Side-chain changes in a minibinder against a Peribacillus DUF2283 protein

This site on the DUF2283 domain-containing protein from Peribacillus sets acidic side chains among tyrosines, methionines and isoleucines. A binder has to cover the nonpolar surface while leaving the neighbouring carboxylates either in water or with polar partners.

Target sequence: MDKQVTYDNEAEMGYIYLAEPYKYKISNTDELPQNNDIMLDFGNDLPIIGIELAGDTAIKVKHLVDTVHIFKKEITADHELFYSFRLNDKSVKQSVTHPDTAKIVFLFSDADCLDFIGIDIYETKSYDESFLIGR

Starting design, a three-helix minibinder of 69 residues: NWMKPIIQQWQQPERVEKLIAHLQGVIDKKRAEIEAGGGDEEAVAELEEKIAYLQDIIEAAEERLAELQ

Here is the predicted structure of the unmutated complex.
């Protein structure tokens, strides 16, 4: 059973998988600019394999533990396909990318990037739709 | 536990060291809870079980560090 979101209450850590768990080597890990509760696990075959969450940010995904297919397929006004994940209905106030993965966008409801609310993936060719969305 | 397999995916010893430091900090907080508690045997036993759980993950991480050296 491939879980997409995990949270360990005792370790105070969470994880969002963007690809099949444990399939890929994690070549490098780095913090997201402006929010160091979010760490990005980079791969050689994929831009981001998964996202490590700590602190108050990890708690936000606790209700998603053991869920699958948390992303939806969306289309921009310019007809660009992207995969979109949202924790809630709050409006996006700030977006952040890591410079090495500019087509994967982390979304916040506040200007200080403290309230993480979602992920938009524009690099759709790198990712498995059946894992992210389930179709 | 999902952390043990992900430890095997990391290729940087620095990331593994950061996990160990994080988990040791969580353990230290639980030990402080035991010292501050009112001597409730059930509560202490529960905290000690949680510490053992975290130490088991640290052991896996330490084995991974040795492999990466």
């Amino acid at each position: 059973m491939d879980k997409q979101v995990t949270y360990d209450n005792e370790a105070e850590m969470g994880y969002i998988y963007l690809a099949e768990p444990y399939k890929y080597k994690i070549s490098n890990t780095d913090e997201l600019p402006q929010n160091n509760d979010i760490m990005l696990d980079f791969g050689n075959d994929l831009p981001i394999i998964g996202i490590e969450l700590a602190g108050d940010t990890a708690i936000k995904v606790k209700h998603l533990v053991d869920t699958v297919h948390i992303f939806k397929k969306e289309i921009t006004a310019d007809h660009e396909l992207f995969y979109s994940f949202r924790l809630n209905d709050k409006s996006v106030k700030q977006s952040v990318t890591h410079p090495d993965t500019a087509k994967i966008v982390f979304l916040f409801s506040d200007a200080d990037c403290l309230d993480f609310i979602g992920i938009d993936i524009y690099e759709t060719k790198s990712y498995d739709e059946s894992f992210l969305i389930g179709r | 536990n999902w952390m043990k397999p992900i430890i095997q995916q990391w290729q940087q010893p620095e990331r593994v060291e950061k996990l160990i430091a994080h988990l040791q900090g969580v353990i230290d907080k639980k030990r402080a809870e035991i010292e501050a508690g009112g001597g409730d045997e059930e509560a202490v036993a529960e905290l000690e079980e949680k510490i053992a759980y975290l130490q088991d993950i640290i052991e896996a991480a330490e084995e991974r560090l040795a492999e990466l050296q």

All structures and binding outcomes here are computed, not measured. Each mutant is made from the best design so far and compared with it. Target residues are labelled as such, and all others belong to the binder.

(1) The predicted consequence of Q12->S is preserved binding. In the loop after helix 1, Q12 hydrogen-bonds to target N28 and the backbone of target T29. The shorter serine keeps no lasting contact, which suggests that these bonds add little. Q12 stays.

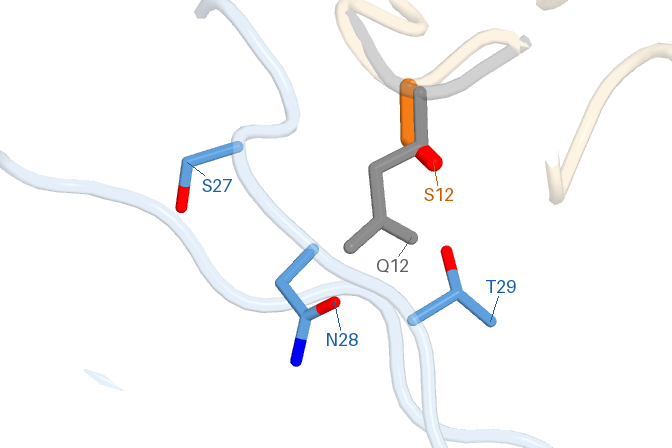
Q12->S beside target S27, N28 and T29, with the old side chain gray, the new one orange and target residues blue. Dashes in these pictures mark polar contacts in a single prediction; the discussion ignores those that don't recur across predictions.

(2) The K50->R mutant is predicted to bind as strongly as the start. On helix 3, either residue lies against target E10 and forms a salt bridge with it, so the two cations appear interchangeable. K50 is retained.

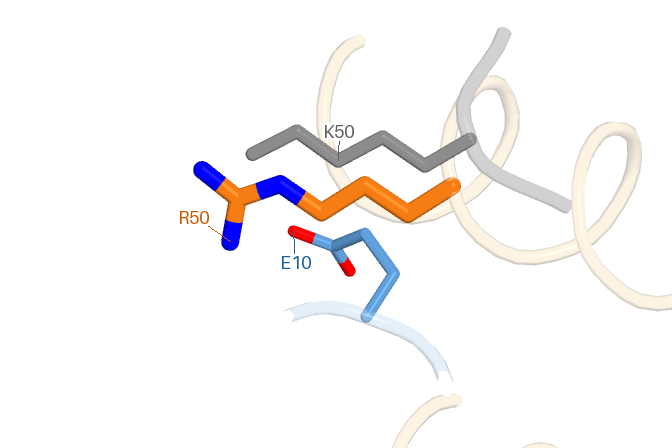
K50->R beside target E10.

(3) N1->W leaves modelled binding on par with the best design so far. The N-terminal residue still hydrogen-bonds to target D8 and now rests against it too. However, M3 loses target D8 and A11, and Q9 loses target Y22, perhaps offsetting the added contact. The change is not kept.

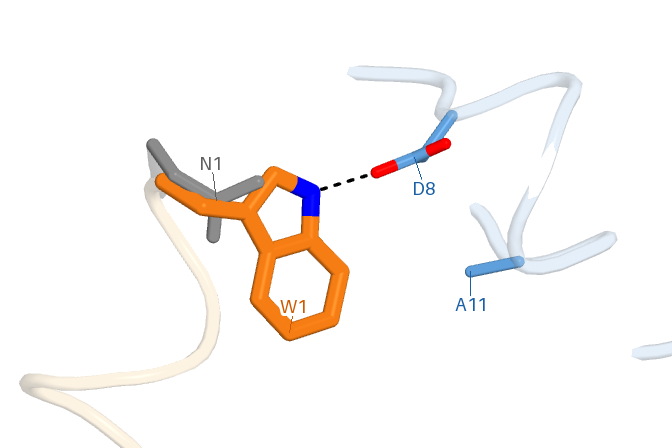
N1->W with target D8 and A11.

(4) With M3->S, the binder is predicted to hold the target just as firmly. On helix 1, serine gives up methionine's contacts with target D8 and A11, while N1 and W2 also disengage from target D8. Methionine seems to contribute little here, but it stays.

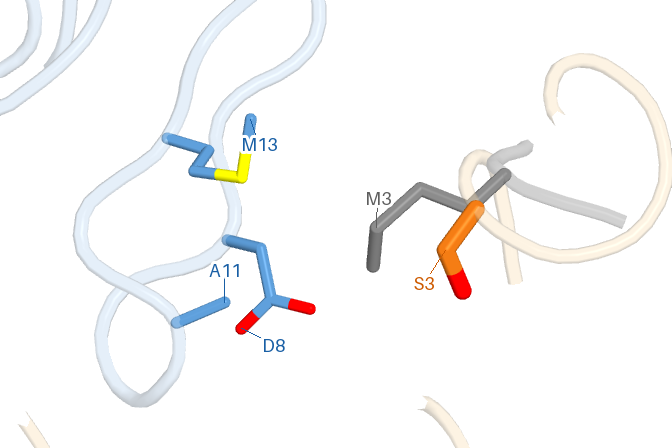
M3->S with target D8, A11 and M13.

(5) Computed affinity following H22->R turns out about the same. This helix 2 position keeps its contact with target M13 and trades a hydrogen bond to the backbone of target A11 for contact with target A54 and a salt bridge to target E52. W10 and R15 also gain polar contacts with target D41. The cost of removing water from charged groups may cancel these gains, and H22 remains.

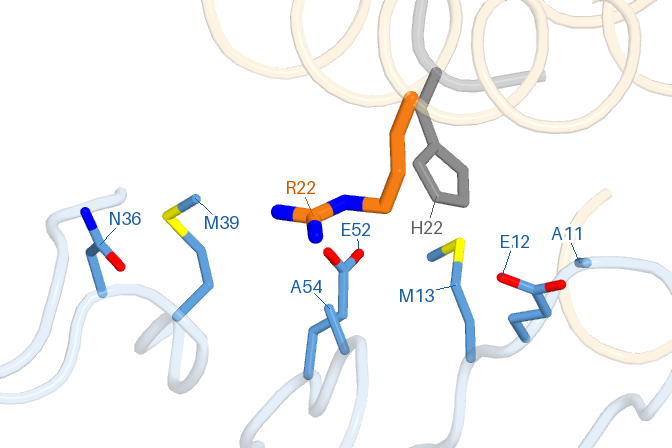
H22->R near target A11, M13, E52 and A54.

(6) The W2->N mutant's modelled grip is no tighter or looser than before. On helix 1, W2 covers target T6, D8, M13, G14 and Y15, whereas asparagine only grazes target T6 and Y22. N1 and M3 lose their contacts as well. The contacts do not explain why so large a loss is tolerated. W2 stays.

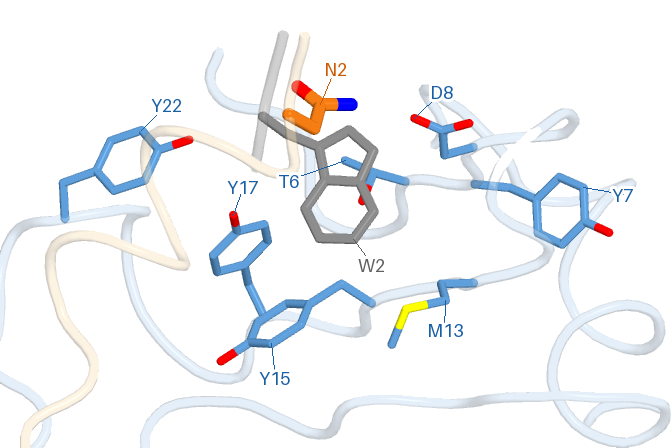
W2->N near target T6, D8, M13, Y15 and Y22.

(7) The expected consequence of R15->K + K18->R + K29->M, all on helix 2, is preserved binding. K15 keeps the salt bridge to target E52, and R18 keeps the one to target E31. M29 cannot pair with target E12, so that bridge appears dispensable in this combination. None of the changes is carried forward.

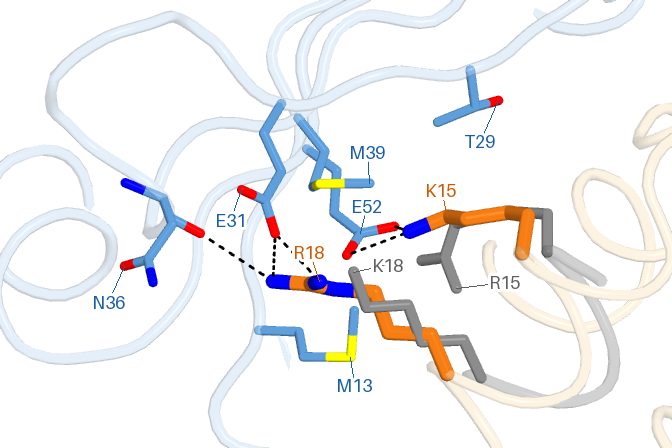
R15->K + K18->R with target T29, E31, M39 and E52.

(8) The Q11->Y + K50->R + Y53->R mutant is predicted to bind less strongly. In the loop, Y11 loses glutamine's backbone hydrogen bond with target I26 and only brushes target K25. On helix 3, R53 replaces tyrosine's packing against target D8 and E10, and its hydrogen bond to the former, with salt bridges. R50 still pairs with target E10, but K30 no longer does. Since K50->R alone is neutral, the other changes are the likelier causes. The mutant is dropped.

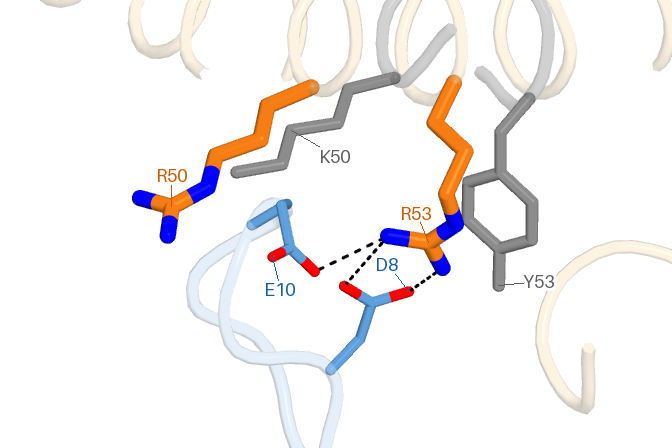
Y53->R + K50->R with target D8 and E10.

(9) Q12->T leaves computed binding level with the best design so far. Threonine skims target S27 and N28 without glutamine's hydrogen bonds, while Q11 gains packing against target I26 and K18 leaves target M39. As with serine, the bonds at position 12 seem optional. The start remains the reference.

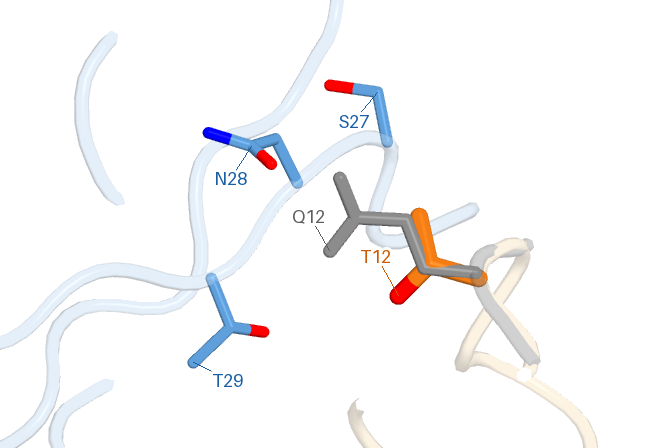
Q12->T beside target S27, N28 and T29.

(10) With M3->L, the binder is predicted to hold the target more firmly. Leucine keeps the contact with target D8 and exchanges target A11 for target M13. A branched, less flexible side chain may fit this nonpolar patch in a way that neither methionine nor serine does. L3 is carried forward.

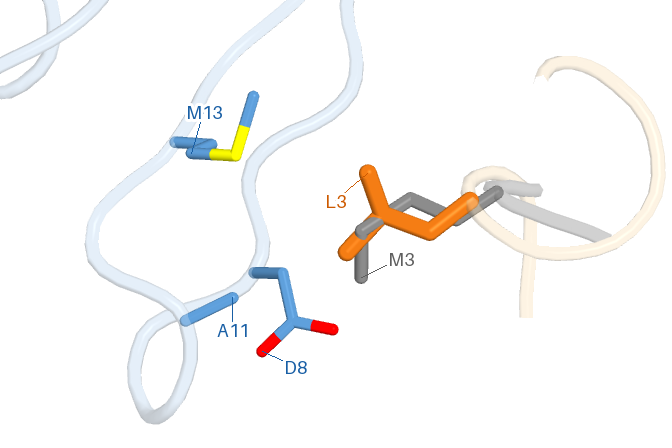
M3->L with target D8, A11 and M13.

(11) Predicted affinity following N1->E + Y53->F + I57->R turns out much lower. Positions 1 and 53 both lose their hydrogen bonds to target D8, and E1 brings a like charge near it. F53 still touches target E10, and on helix 3, R57 forms a salt bridge with target D8, which isoleucine hardly reaches. Elsewhere, L3 loses target D8, Q9 the backbone of target Y24, and K30 target E10. Disruption around target D8 is a plausible cause, though no single change is isolated. All are discarded.

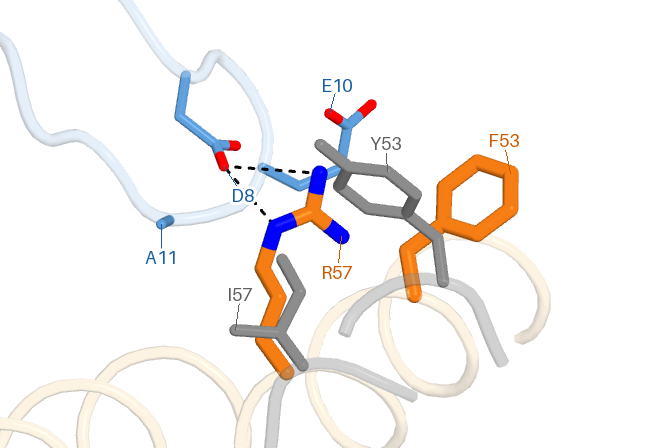
Y53->F + I57->R with target D8, E10 and A11.

(12) The modelled grip of the R15->K + K29->L + I57->V mutant is looser than before. K15 keeps target T29 and E52 but loses target M39, which R15 touches in the best design so far. L29 forfeits the salt bridge to target E12, and V57 the faint contact with target D8. W10 also loses a hydrogen bond to target E52, and K18 its contact with target M39. Similar changes at 15 and 29 are tolerated in mutant 7, so V57 or the different context may be responsible. None is kept.

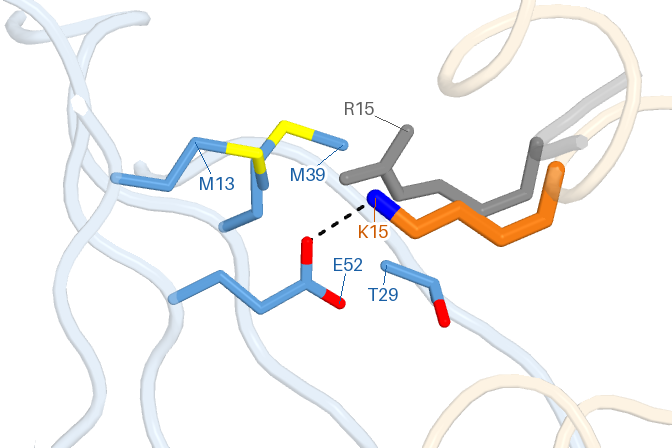
R15->K with target M13, T29, M39 and E52.

(13) The predicted consequence of P5->K + I6->L + Q9->R, all on helix 1, is strengthened binding. K5 meets target Y22 as proline does, and L6 keeps target Y15 while shifting from target I26 to target E52. R9 adds target Y22 to the existing contacts with target Y24 and I26. W2 gains target Y7, and N1 loses its bond to target D8. Replacing proline may steady the helix, or leucine may seat it better, but the effects are not separated. All three changes are carried forward.

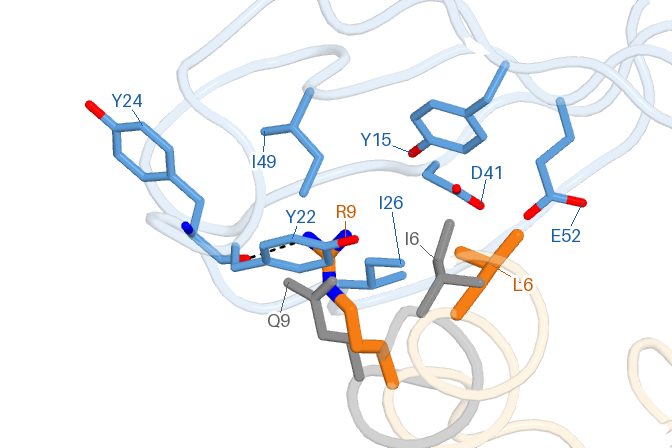
Q9->R + I6->L near target Y15, Y22, Y24, I26 and E52.

(14) The R9->Q mutant is expected to bind as strongly as the best design so far. Glutamine keeps arginine's partners and adds hydrogen bonds with target Y17 and the backbone of target I26. W10 and Q11 gain contacts, while L6, Q12 and K18 lose some. This reversal suggests that the gain in mutant 13 comes from K5, L6 or both. R9 stays.

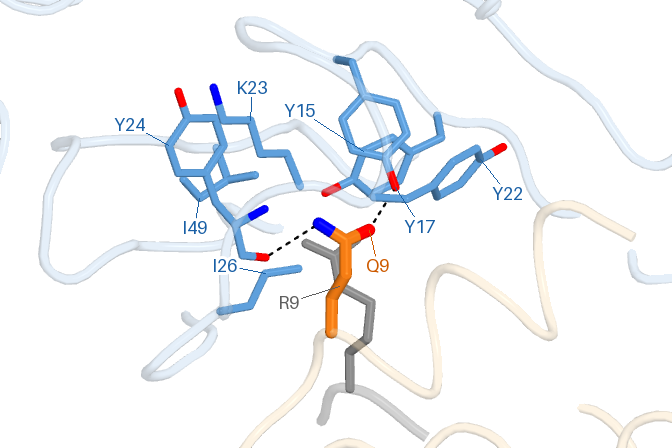
R9->Q near target Y17, Y22, Y24 and I26.

(15) L19->F is predicted to make the binder tighter than the best design so far. On helix 2, both residues lie against target M13, and the only other difference is that K18 loses target M39. No new partner explains the gain, but the aromatic ring may cover methionine more fully and interact favorably with its sulfur. F19 is carried forward.

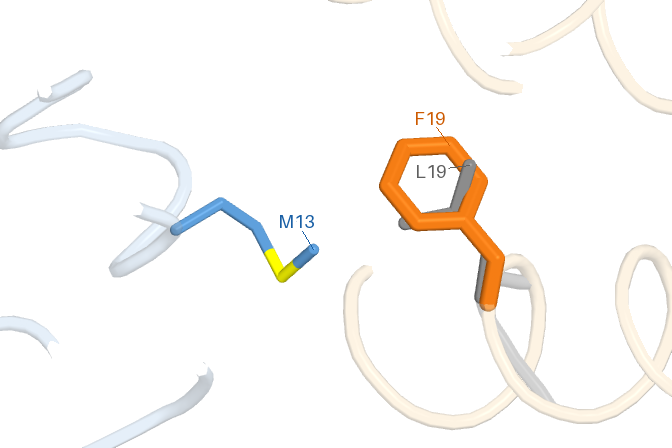
L19->F beside target M13.

(16) With W2->V + L23->V + K29->Y, the binder is expected to hold the target less firmly. Of tryptophan's broad footprint, V2 retains only target T6. On helix 2, V23 falls short of target A11 and Y29 loses the bridge to target E12, while K50 no longer pairs with target E10. Other mutants tolerate losing W2 or K29, which points to V23 or to the accumulated losses. The changes are dropped.

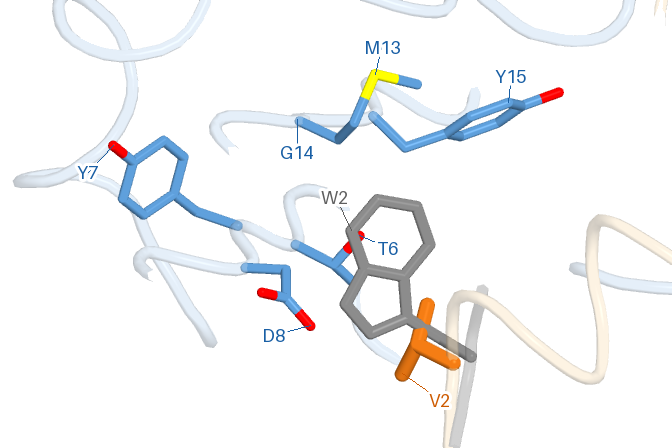
W2->V with target T6, Y7, D8, M13, G14 and Y15.

The best design overall is mutant 15, which carries M3->L + P5->K + I6->L + Q9->R + L19->F. It is predicted to bind far better than the start, and its interface is modelled with confidence.

Final sequence: NWLKKLIQRWQQPERVEKFIAHLQGVIDKKRAEIEAGGGDEEAVAELEEKIAYLQDIIEAAEERLAELQ

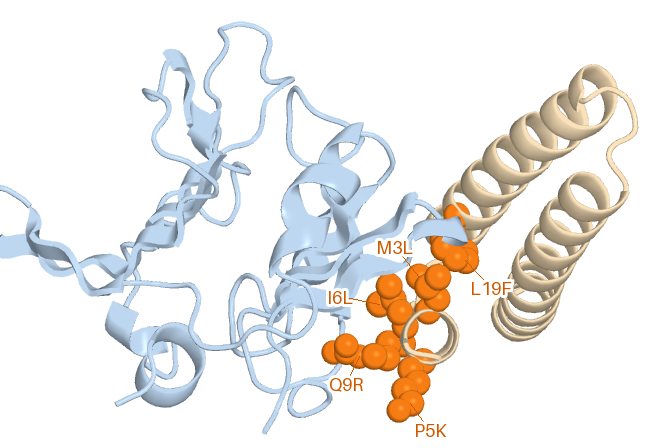
The whole final complex, with the target pale blue, the binder pale orange and side chains that differ from the start as orange spheres.

The predictions favor nonpolar cover for target M13, with leucine at binder position 3 and phenylalanine at 19, each supported by a single change. They also favor K5 and L6 taken together, beside target Y22 and Y15. Position 9 accepts arginine or glutamine, 50 accepts either lysine or arginine opposite target E10, and 12 tolerates small polar residues. W2 covers much of the site, although asparagine is tolerated there in the starting design.

Less certainly, because the evidence comes from combined changes, the predictions favor keeping Y53 bonded to target D8, L23 against target A11, Q11 in the loop and isoleucine at 57. They argue against placing an acid near target D8 or shrinking several nonpolar side chains at once. Extra salt bridges bring no predicted gain in these mutants, so nonpolar fit appears to matter more than added charge pairing.